Designing a minibinder against a Mitsuaria nucleotidyl transferase domain protein

The surface that the binder covers spans two helical stretches of the target and nearby strand residues, mixing small alanines and glycines with arginines and a hydrophobic patch. The target is the polymerase nucleotidyl transferase domain-containing protein from Mitsuaria sp. 7, possibly a single domain of it, and the binder is a 72-residue minibinder. All structures and binding effects here are computed, and none has been measured.

Target sequence: MAWKVFRHAYAQPGRRSALIAELERLIDVLAPVAVVESLLVGGSFLDGRVRAPKDIDCGVFYRAVAGDAAPSGGLAAALGEAVRVARPRGVDARLVPVDAGAEVLIRMSAFLTNLYLAERPAAAGAGRGLLLVSMTREG

Starting binder sequence: MKITLEQLKELQGRLKNPALAVFLNDFYDSVGSPEALAELERKIKAAKDGEEADRVFREIMRKHYPEYPVPR

A model of the two together, with the target as the first chain:
């Protein structure tokens, strides 16, 4: 699902639109140092029987901004701070590097899938329980 | 969580692999027990270089949190 479509699907004023606004704020804060390519949304946010979810749970799949490739505590600290600031605002984000090797990407995707499905047990009439959102539109 | 965010930043700076430095945030914020974080701090600070720091971090994670995926 494209990011614009995702935002539109939850455009009505309410808890979900507020959580998406906070998620967008996180993405904007990350942009100078980390390009967000996709999101794996899960948990009660996707449960149609939950009227006002407390949080939006998401894996945030990112690529580091090219430049000084020297790893520093500064970059990791900046990413950590962004996530920590977003958490009390209702954004429970887990950062996943898409450029640290296929094994990391596969294992983190599987880990988050299990985590988010456990937080939202299957129930009669429940939706998919996971949603992949694409941020990048340029080919 | 005995260590401060400034101490965490110092530990992150000792790691060679930037993805591991980012993963250290997860353990500070949501996963690490005080005992595991103290062991992590001690062993990373004792490492002779970034390659050893990375290896030590992976070993500690396998020991305490084998279900959590970390870069190789």
């Amino acid at each position: 699902m494209a990011w614009k479509v995702f935002r539109h699907a939850y455009a009505q004023p309410g808890r979900r639109s507020a959580l998406i606004a906070e998620l967008e704020r996180l993405i904007d804060v990350l942009a100078p140092v980390a390009v967000v390519e996709s999101l794996l949304v899960g948990g009660s946010f996707l449960d149609g029987r939950v009227r006002a979810p407390k949080d939006i749970d998401c894996g945030v799949f990112y690529r580091a901004v090219a430049g000084d490739a020297a790893p520093s505590g500064g970059l990791a600290a900046a990413l950590g701070e962004a996530v920590r600031v977003a958490r009390p605002r209702g954004v429970d984000a887990r950062l996943v590097p898409v450029d640290a090797g296929a094994e990391v990407l596969i294992r983190m995707s599987a880990f988050l899938t299990n985590l988010y499905l456990a937080e939202r047990p299957a129930a009669a009439g429940a939706g998919r329980g996971l949603l992949l959102v694409s941020m990048t539109r340029e080919g | 969580m005995k260590i401060t965010l400034e101490q965490l930043k110092e530990l992150q700076g000792r790691l060679k692999n930037p993805a591991l430095a980012v993963f250290l945030n997860d353990f500070y914020d949501s996963v690490g027990s005080p005992e595991a974080l103290a062991e992590l701090e001690r062993k990373i600070k004792a490492a002779k270089d970034g390659e050893e720091a990375d290896r030590v971090f992976r070993e500690i994670m396998r020991k305490h949190y084998p279900e959590y995926p970390v870069p190789r």

In the starting model, helix 1 of the binder sets L5, K9 and Q12 against target R84, A77 and A76, respectively. From helix 2, binder V22 and F23 meet hydrophobic side chains, while N25 and D29 engage target R84. A loop near the binder's C terminus lies across target V104, R107, M108 and F111. Each round makes an edit to the best design so far, called the baseline, and is judged against it.

Round 1 tries Q12M in helix 1, and with it in place the binder is predicted to underperform the baseline by a wide margin. The original glutamine rests against target A76, but the methionine variant cannot be placed reliably on the target, so there are no new contacts to explain the loss. The edit is dropped.

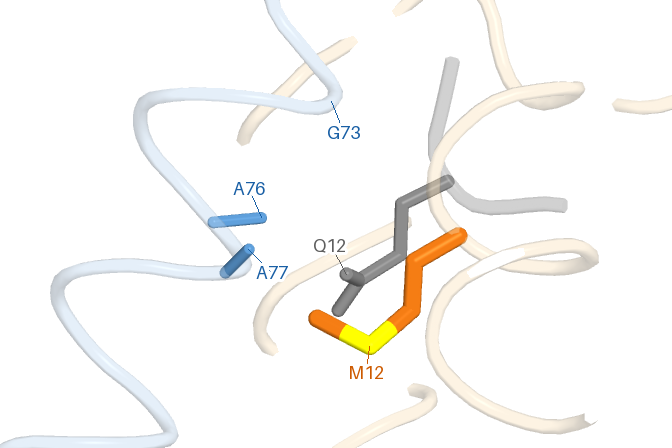
Binder edit Q12M, with the old side chain in gray, the new one in orange, and target G73, A76 and A77 in blue. Each close-up shows one of several predicted models, with close polar atoms joined by dashes; only those that persist from model to model count as bonds in the text.

When round 2 puts Q12L into the binder, predicted affinity for the target falls. Leucine still touches target A76, and binder D26 gains a salt bridge to target R94. However, binder V22 loses target A76 and L79, and binder N25 loses target G80. The branched side chain may alter how helix 2 sits on these residues. Glutamine stays.

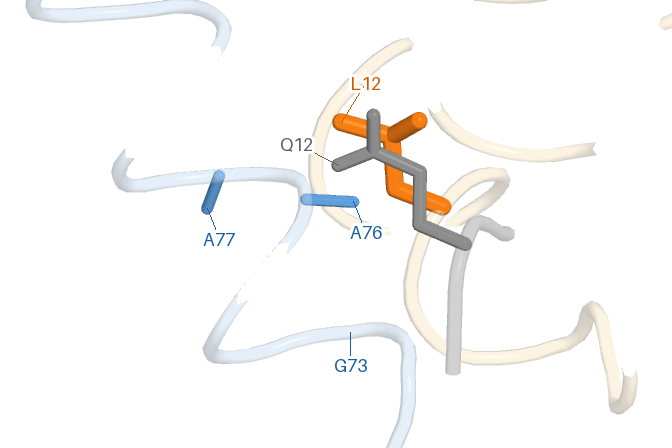
Binder edit Q12L beside target G73, A76 and A77.

If Q12F goes ahead, as in round 3, the baseline is expected to be by far the better binder. An aromatic ring replaces the glutamine that meets target A76, and no dependable binding arrangement emerges. Taken with methionine and leucine, this suggests that hydrophobic replacements suit the position poorly, and the baseline is unchanged.

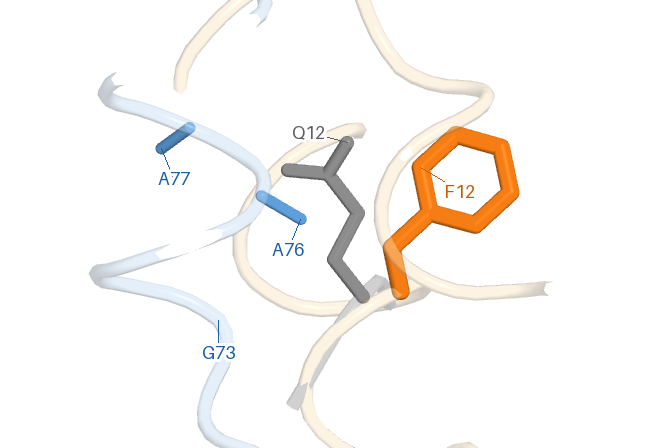
Binder edit Q12F, laid onto the earlier design's pose, with target G73, A76 and A77.

Think of L8T, in round 4, as a large predicted downgrade to binding. Binder L8, in helix 1, only grazes target R84, yet the threonine variant has no well-defined position on the target. Threonine is smaller, more polar and less at home in a helix, so the damage may be to the binder's own fold. Leucine is retained.

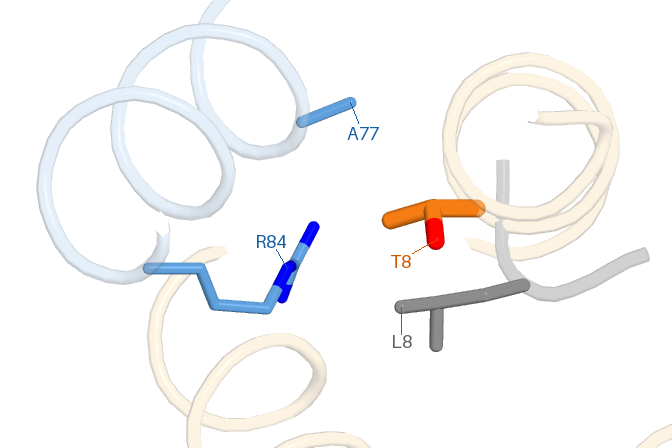
Binder edit L8T near target A77 and R84.

Once N25F is in the sequence in round 5, modelled affinity is much lower. From helix 2, binder N25 hydrogen bonds to target R84 and the backbone of A76 while lying against G80. Phenylalanine cannot make those side-chain bonds and is probably too bulky for so close an approach, though the variant gives no trustworthy complex to check. The edit is discarded.

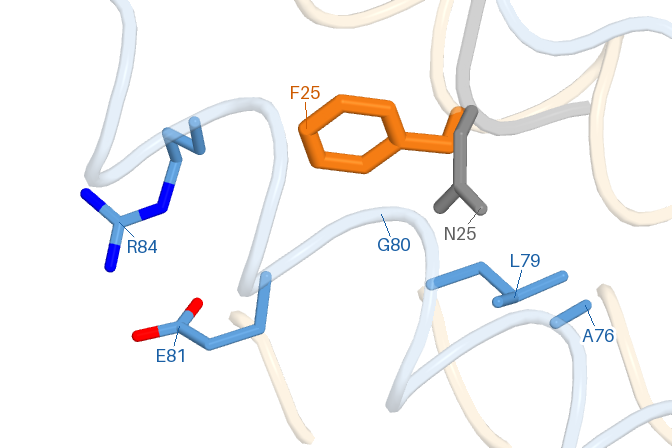
Binder edit N25F with target A76, L79, G80, E81 and R84.

With D29F in round 6, the computed affinity of the binder for the target falls sharply. Binder D29, a turn further along helix 2, rests against target R84 and forms a salt bridge with it. The variant's placement is uncertain, but losing the negative charge opposite that arginine is a likely cause. Aspartate stays.

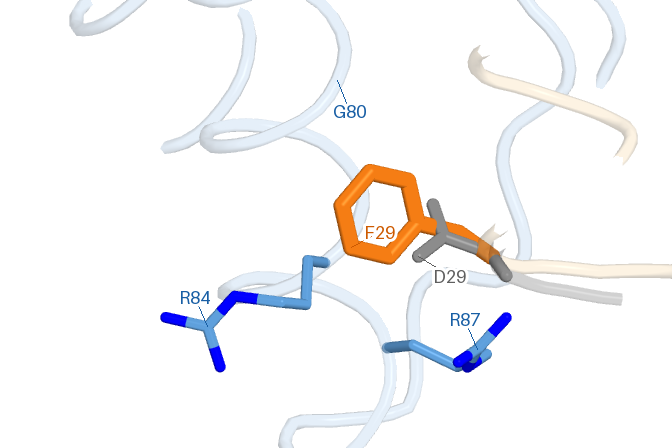
Binder edit D29F with target G80, R84 and R87.

With Y68K in place in round 7, the binder appears in the prediction to fall far short of the baseline. Binder Y68, in the loop, hydrogen bonds to target R94 and lies against F111, whereas the lysine variant yields no reliable complex. Giving up the ring and bringing a positive charge near an arginine could both contribute. The edit is not kept.

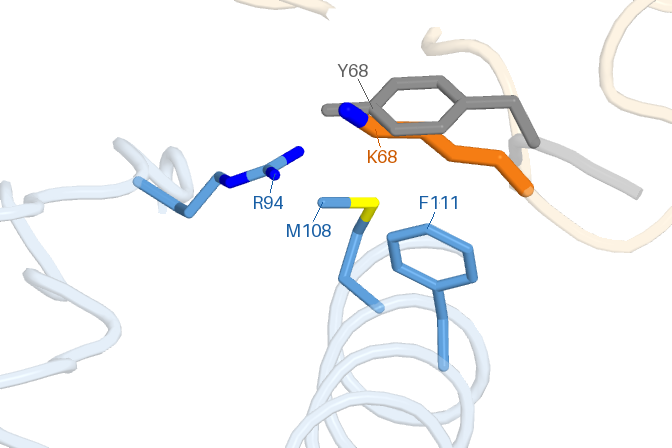
Binder edit Y68K with target R94, M108 and F111.

When A19L goes into the binder in round 8, predicted affinity holds about level. Alanine at this helix 2 position only brushes target P97 and A100, and the larger leucine settles against both. There seems to be room here, but the added contact brings no clear benefit, so the baseline keeps alanine.

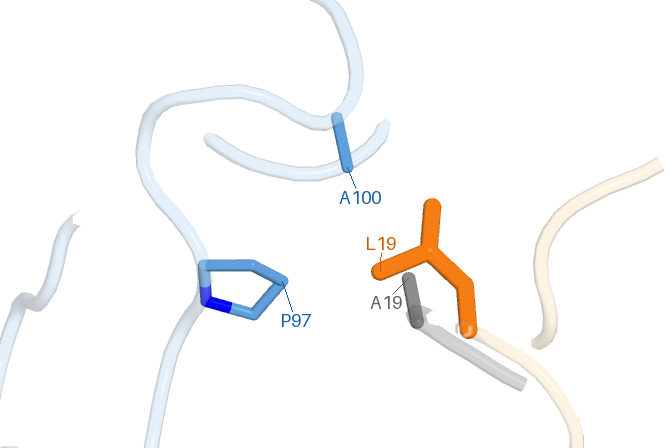
Binder edit A19L beside target P97 and A100.

If S30N goes ahead, as in round 9, the baseline is predicted to be outperformed. Serine at this helix 2 position has no lasting contact with the target, while asparagine hydrogen bonds to R94 on a target strand. Binder Y65 also gains a hydrogen bond to that arginine, although binder V22 loses target L79. The longer side chain, with an amide oxygen well suited to accepting a bond from arginine, plausibly bridges a gap that serine cannot. S30N is carried forward in the new baseline.

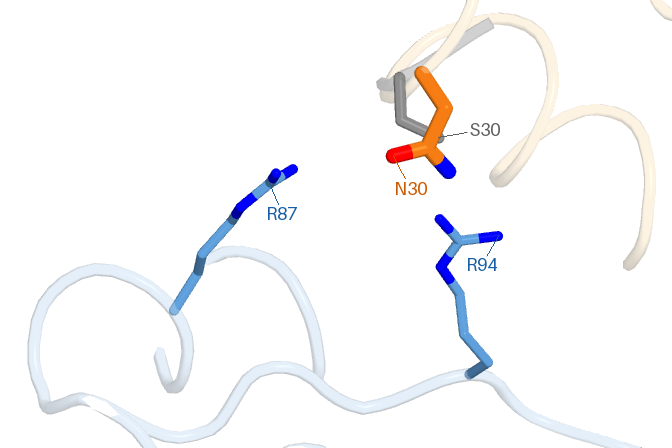
Binder edit S30N with target R87 and R94.

Think of Y28W, in round 10, as a downgrade to modelled binding. Tyrosine in helix 2 scarcely reaches target R84, and tryptophan lies properly against it. Binder V22 regains target L79 and binder D26 forms a salt bridge with target R94, but binder Y65 loses its hydrogen bond to R94. That loss may outweigh the gains, although the contacts do not settle the matter. The edit is dropped.

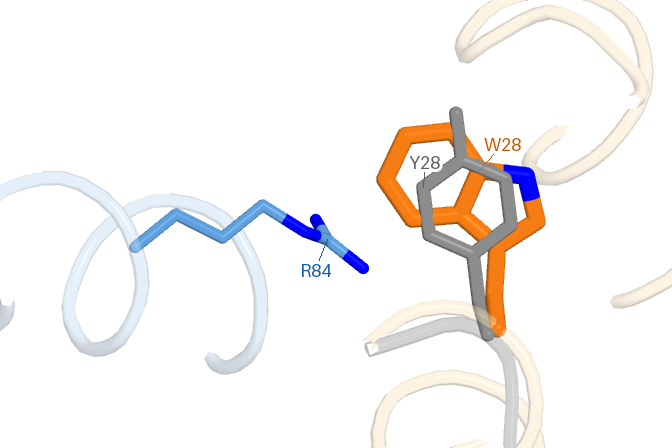
Binder edit Y28W beside target R84.

Once F23M is in the sequence in round 11, predicted affinity is higher. Phenylalanine in helix 2 touches target P97, V104 and M108, while methionine keeps only M108. The backbone of binder L15 also loses a hydrogen bond to target S72. These losses do not explain an improvement, though a flexible side chain may fit the hydrophobic patch with less strain than a rigid ring. The baseline becomes F23M+S30N.

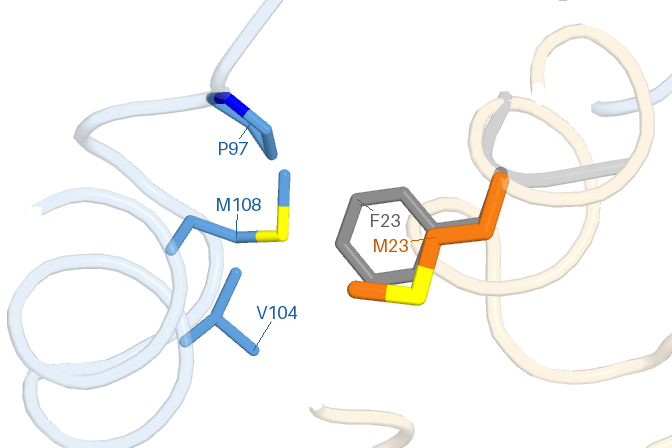
Binder edit F23M with target P97, V104 and M108.

With Q12M, tried again on this baseline in round 12, computed affinity falls. Methionine keeps glutamine's contact with target A76 and adds A77. Binder L15 recovers its bond to target S72, and binder D26 meets target R94 in a salt bridge. Against that, binder N25 loses its bond to the target A76 backbone, binder D29 no longer rests against target R84, and binder Y65 loses its bond to target R94. As with leucine, a hydrophobic residue here seems to disturb helix 2, and glutamine remains.

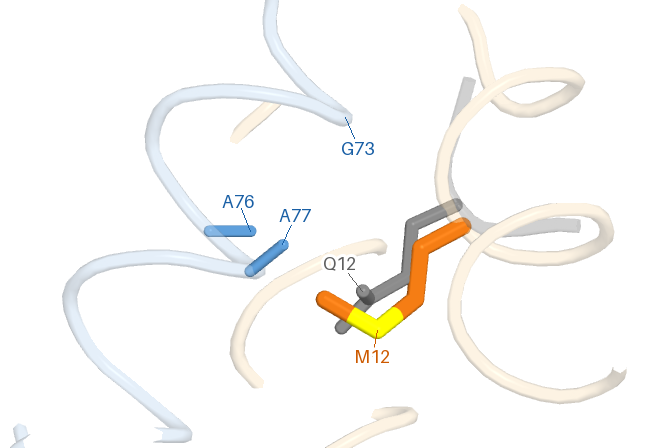
Binder edit Q12M shown with target G73, A76 and A77.

With V70Q in place in round 13, the binder is predicted to trail the baseline badly. Binder V70, in the loop, hydrogen bonds to target R107 through its backbone, and glutamine holds no stable contact. Binder M23 and Y68 both lose target M108, and binder Y65 loses its bond to target R94. New contacts from binder L15 and A21 to target S72, and from binder A19 to target P97, do not compensate. Valine, which stays, may help hold the loop in shape.

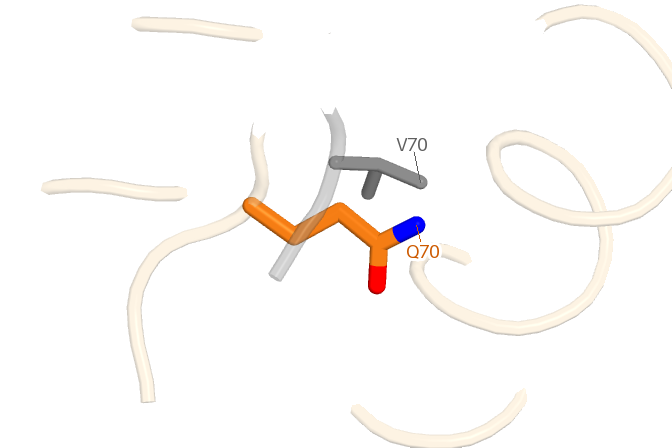
Binder edit V70Q, with no target residue near enough to be drawn.

When round 14 puts Y65M into the binder, expected affinity falls. This loop tyrosine hydrogen bonds to target R94 and leans on F111, while methionine keeps no consistent hold on the target. Binder Y28 picks up contact with target R84, evidently too little to make up the difference. Tyrosine probably fits because it offers a hydroxyl to the arginine and a ring to the phenylalanine, and it is retained.

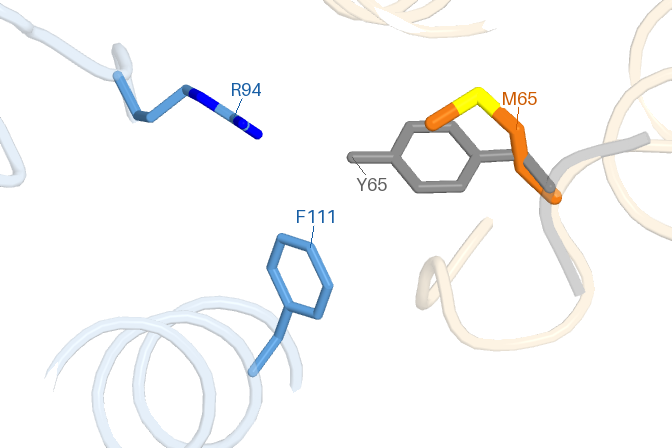
Binder edit Y65M with target R94 and F111.

If L8R goes ahead, as in round 15, the baseline is predicted to remain much the stronger binder. Where leucine only skims target R84, arginine puts another positive charge close to it. Binder L5 and D29 stop resting against R84, and binder N25 loses its hydrogen bond to it, though the D29 backbone gains one to target R87. Repulsion likely displaces an arginine on which both binder helices rely. The edit is rejected.

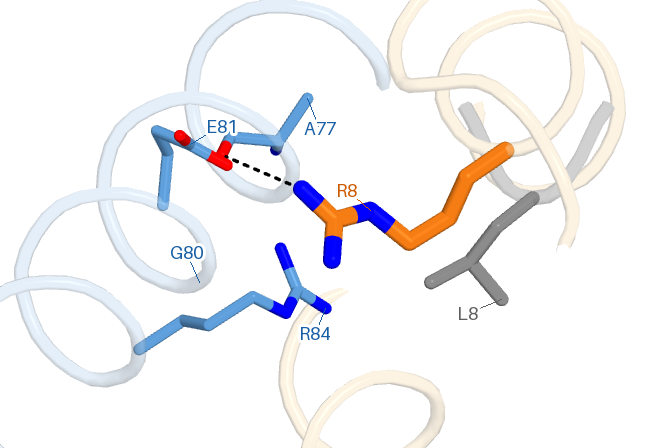
Binder edit L8R with target A77, G80, E81 and R84.

Think of Y68L, in round 16, as a severe downgrade to predicted binding. In this baseline binder Y68 lies against target M108 and F111, and leucine keeps only F111. Binder M23 also loses target M108, and binder Y65 and V70 lose their hydrogen bonds to target R94 and R107, while binder L15 regains its bond to target S72. Since lysine also does poorly, the broad tyrosine ring may be what seats the loop. Tyrosine stays.

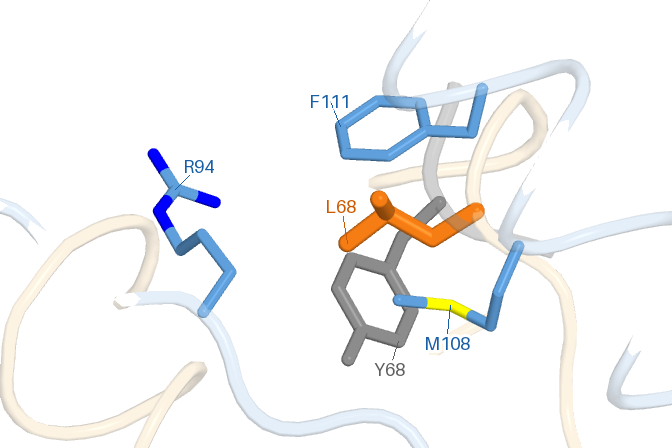
Binder edit Y68L with target R94, M108 and F111.

Once L5H is in the sequence in round 17, modelled affinity is essentially unchanged. Leucine in helix 1 rests on target R84, whereas histidine makes only glancing contact with E81 and R84. Binder Y28 gains contact with target R84 and the binder D29 backbone bonds to target R87, which may offset the loss. The baseline keeps leucine.

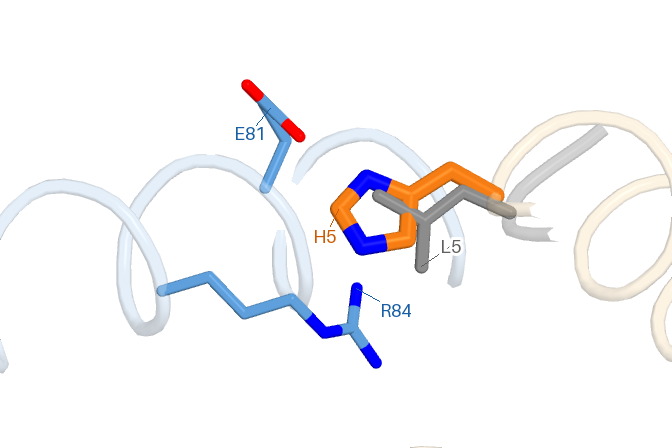
Binder edit L5H beside target E81 and R84.

The best design overall is F23M+S30N. It is predicted to bind far better than the starting design, and its interface is modelled with confidence.

Final binder sequence: MKITLEQLKELQGRLKNPALAVMLNDFYDNVGSPEALAELERKIKAAKDGEEADRVFREIMRKHYPEYPVPR

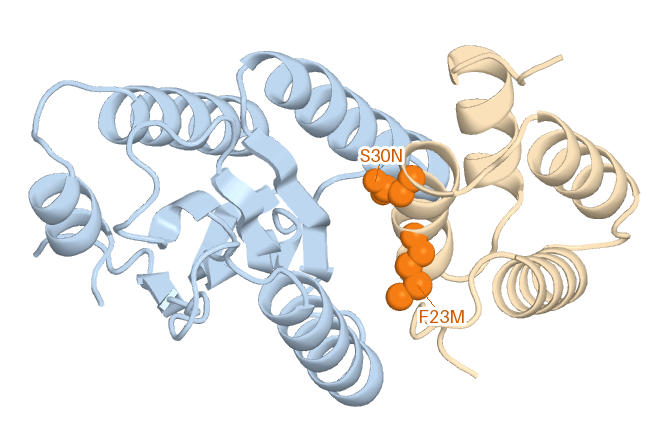
The whole final complex, with the target in pale blue, the binder in pale orange, and the side chains changed by F23M+S30N as orange spheres.

The predictions favor a binder that gives the target's arginines polar partners. Target R84 is served by binder N25, a compact amide that also bonds to the target A76 backbone, and by the negative charge of binder D29. Target R94 is served by hydrogen bonds from binder N30 and Y65. Against target A76, binder position 12 does better with glutamine than with any hydrophobic replacement tried.

On the hydrophobic patch around target M108 and F111, the predictions favor methionine over phenylalanine at binder position 23 and tyrosines at 65 and 68, along with valine at 70, whose backbone bonds to target R107. Binder positions 5 and 19 tolerate the edits tried without clear gain. The changes to avoid are a positive charge near target R84, threonine in place of binder L8, phenylalanine at binder 25 or 29, tryptophan at 28, and loss of the loop's tyrosines or valine. Added contact alone is a poor guide to predicted affinity here, particularly when it costs existing bonds to target R84 or R94.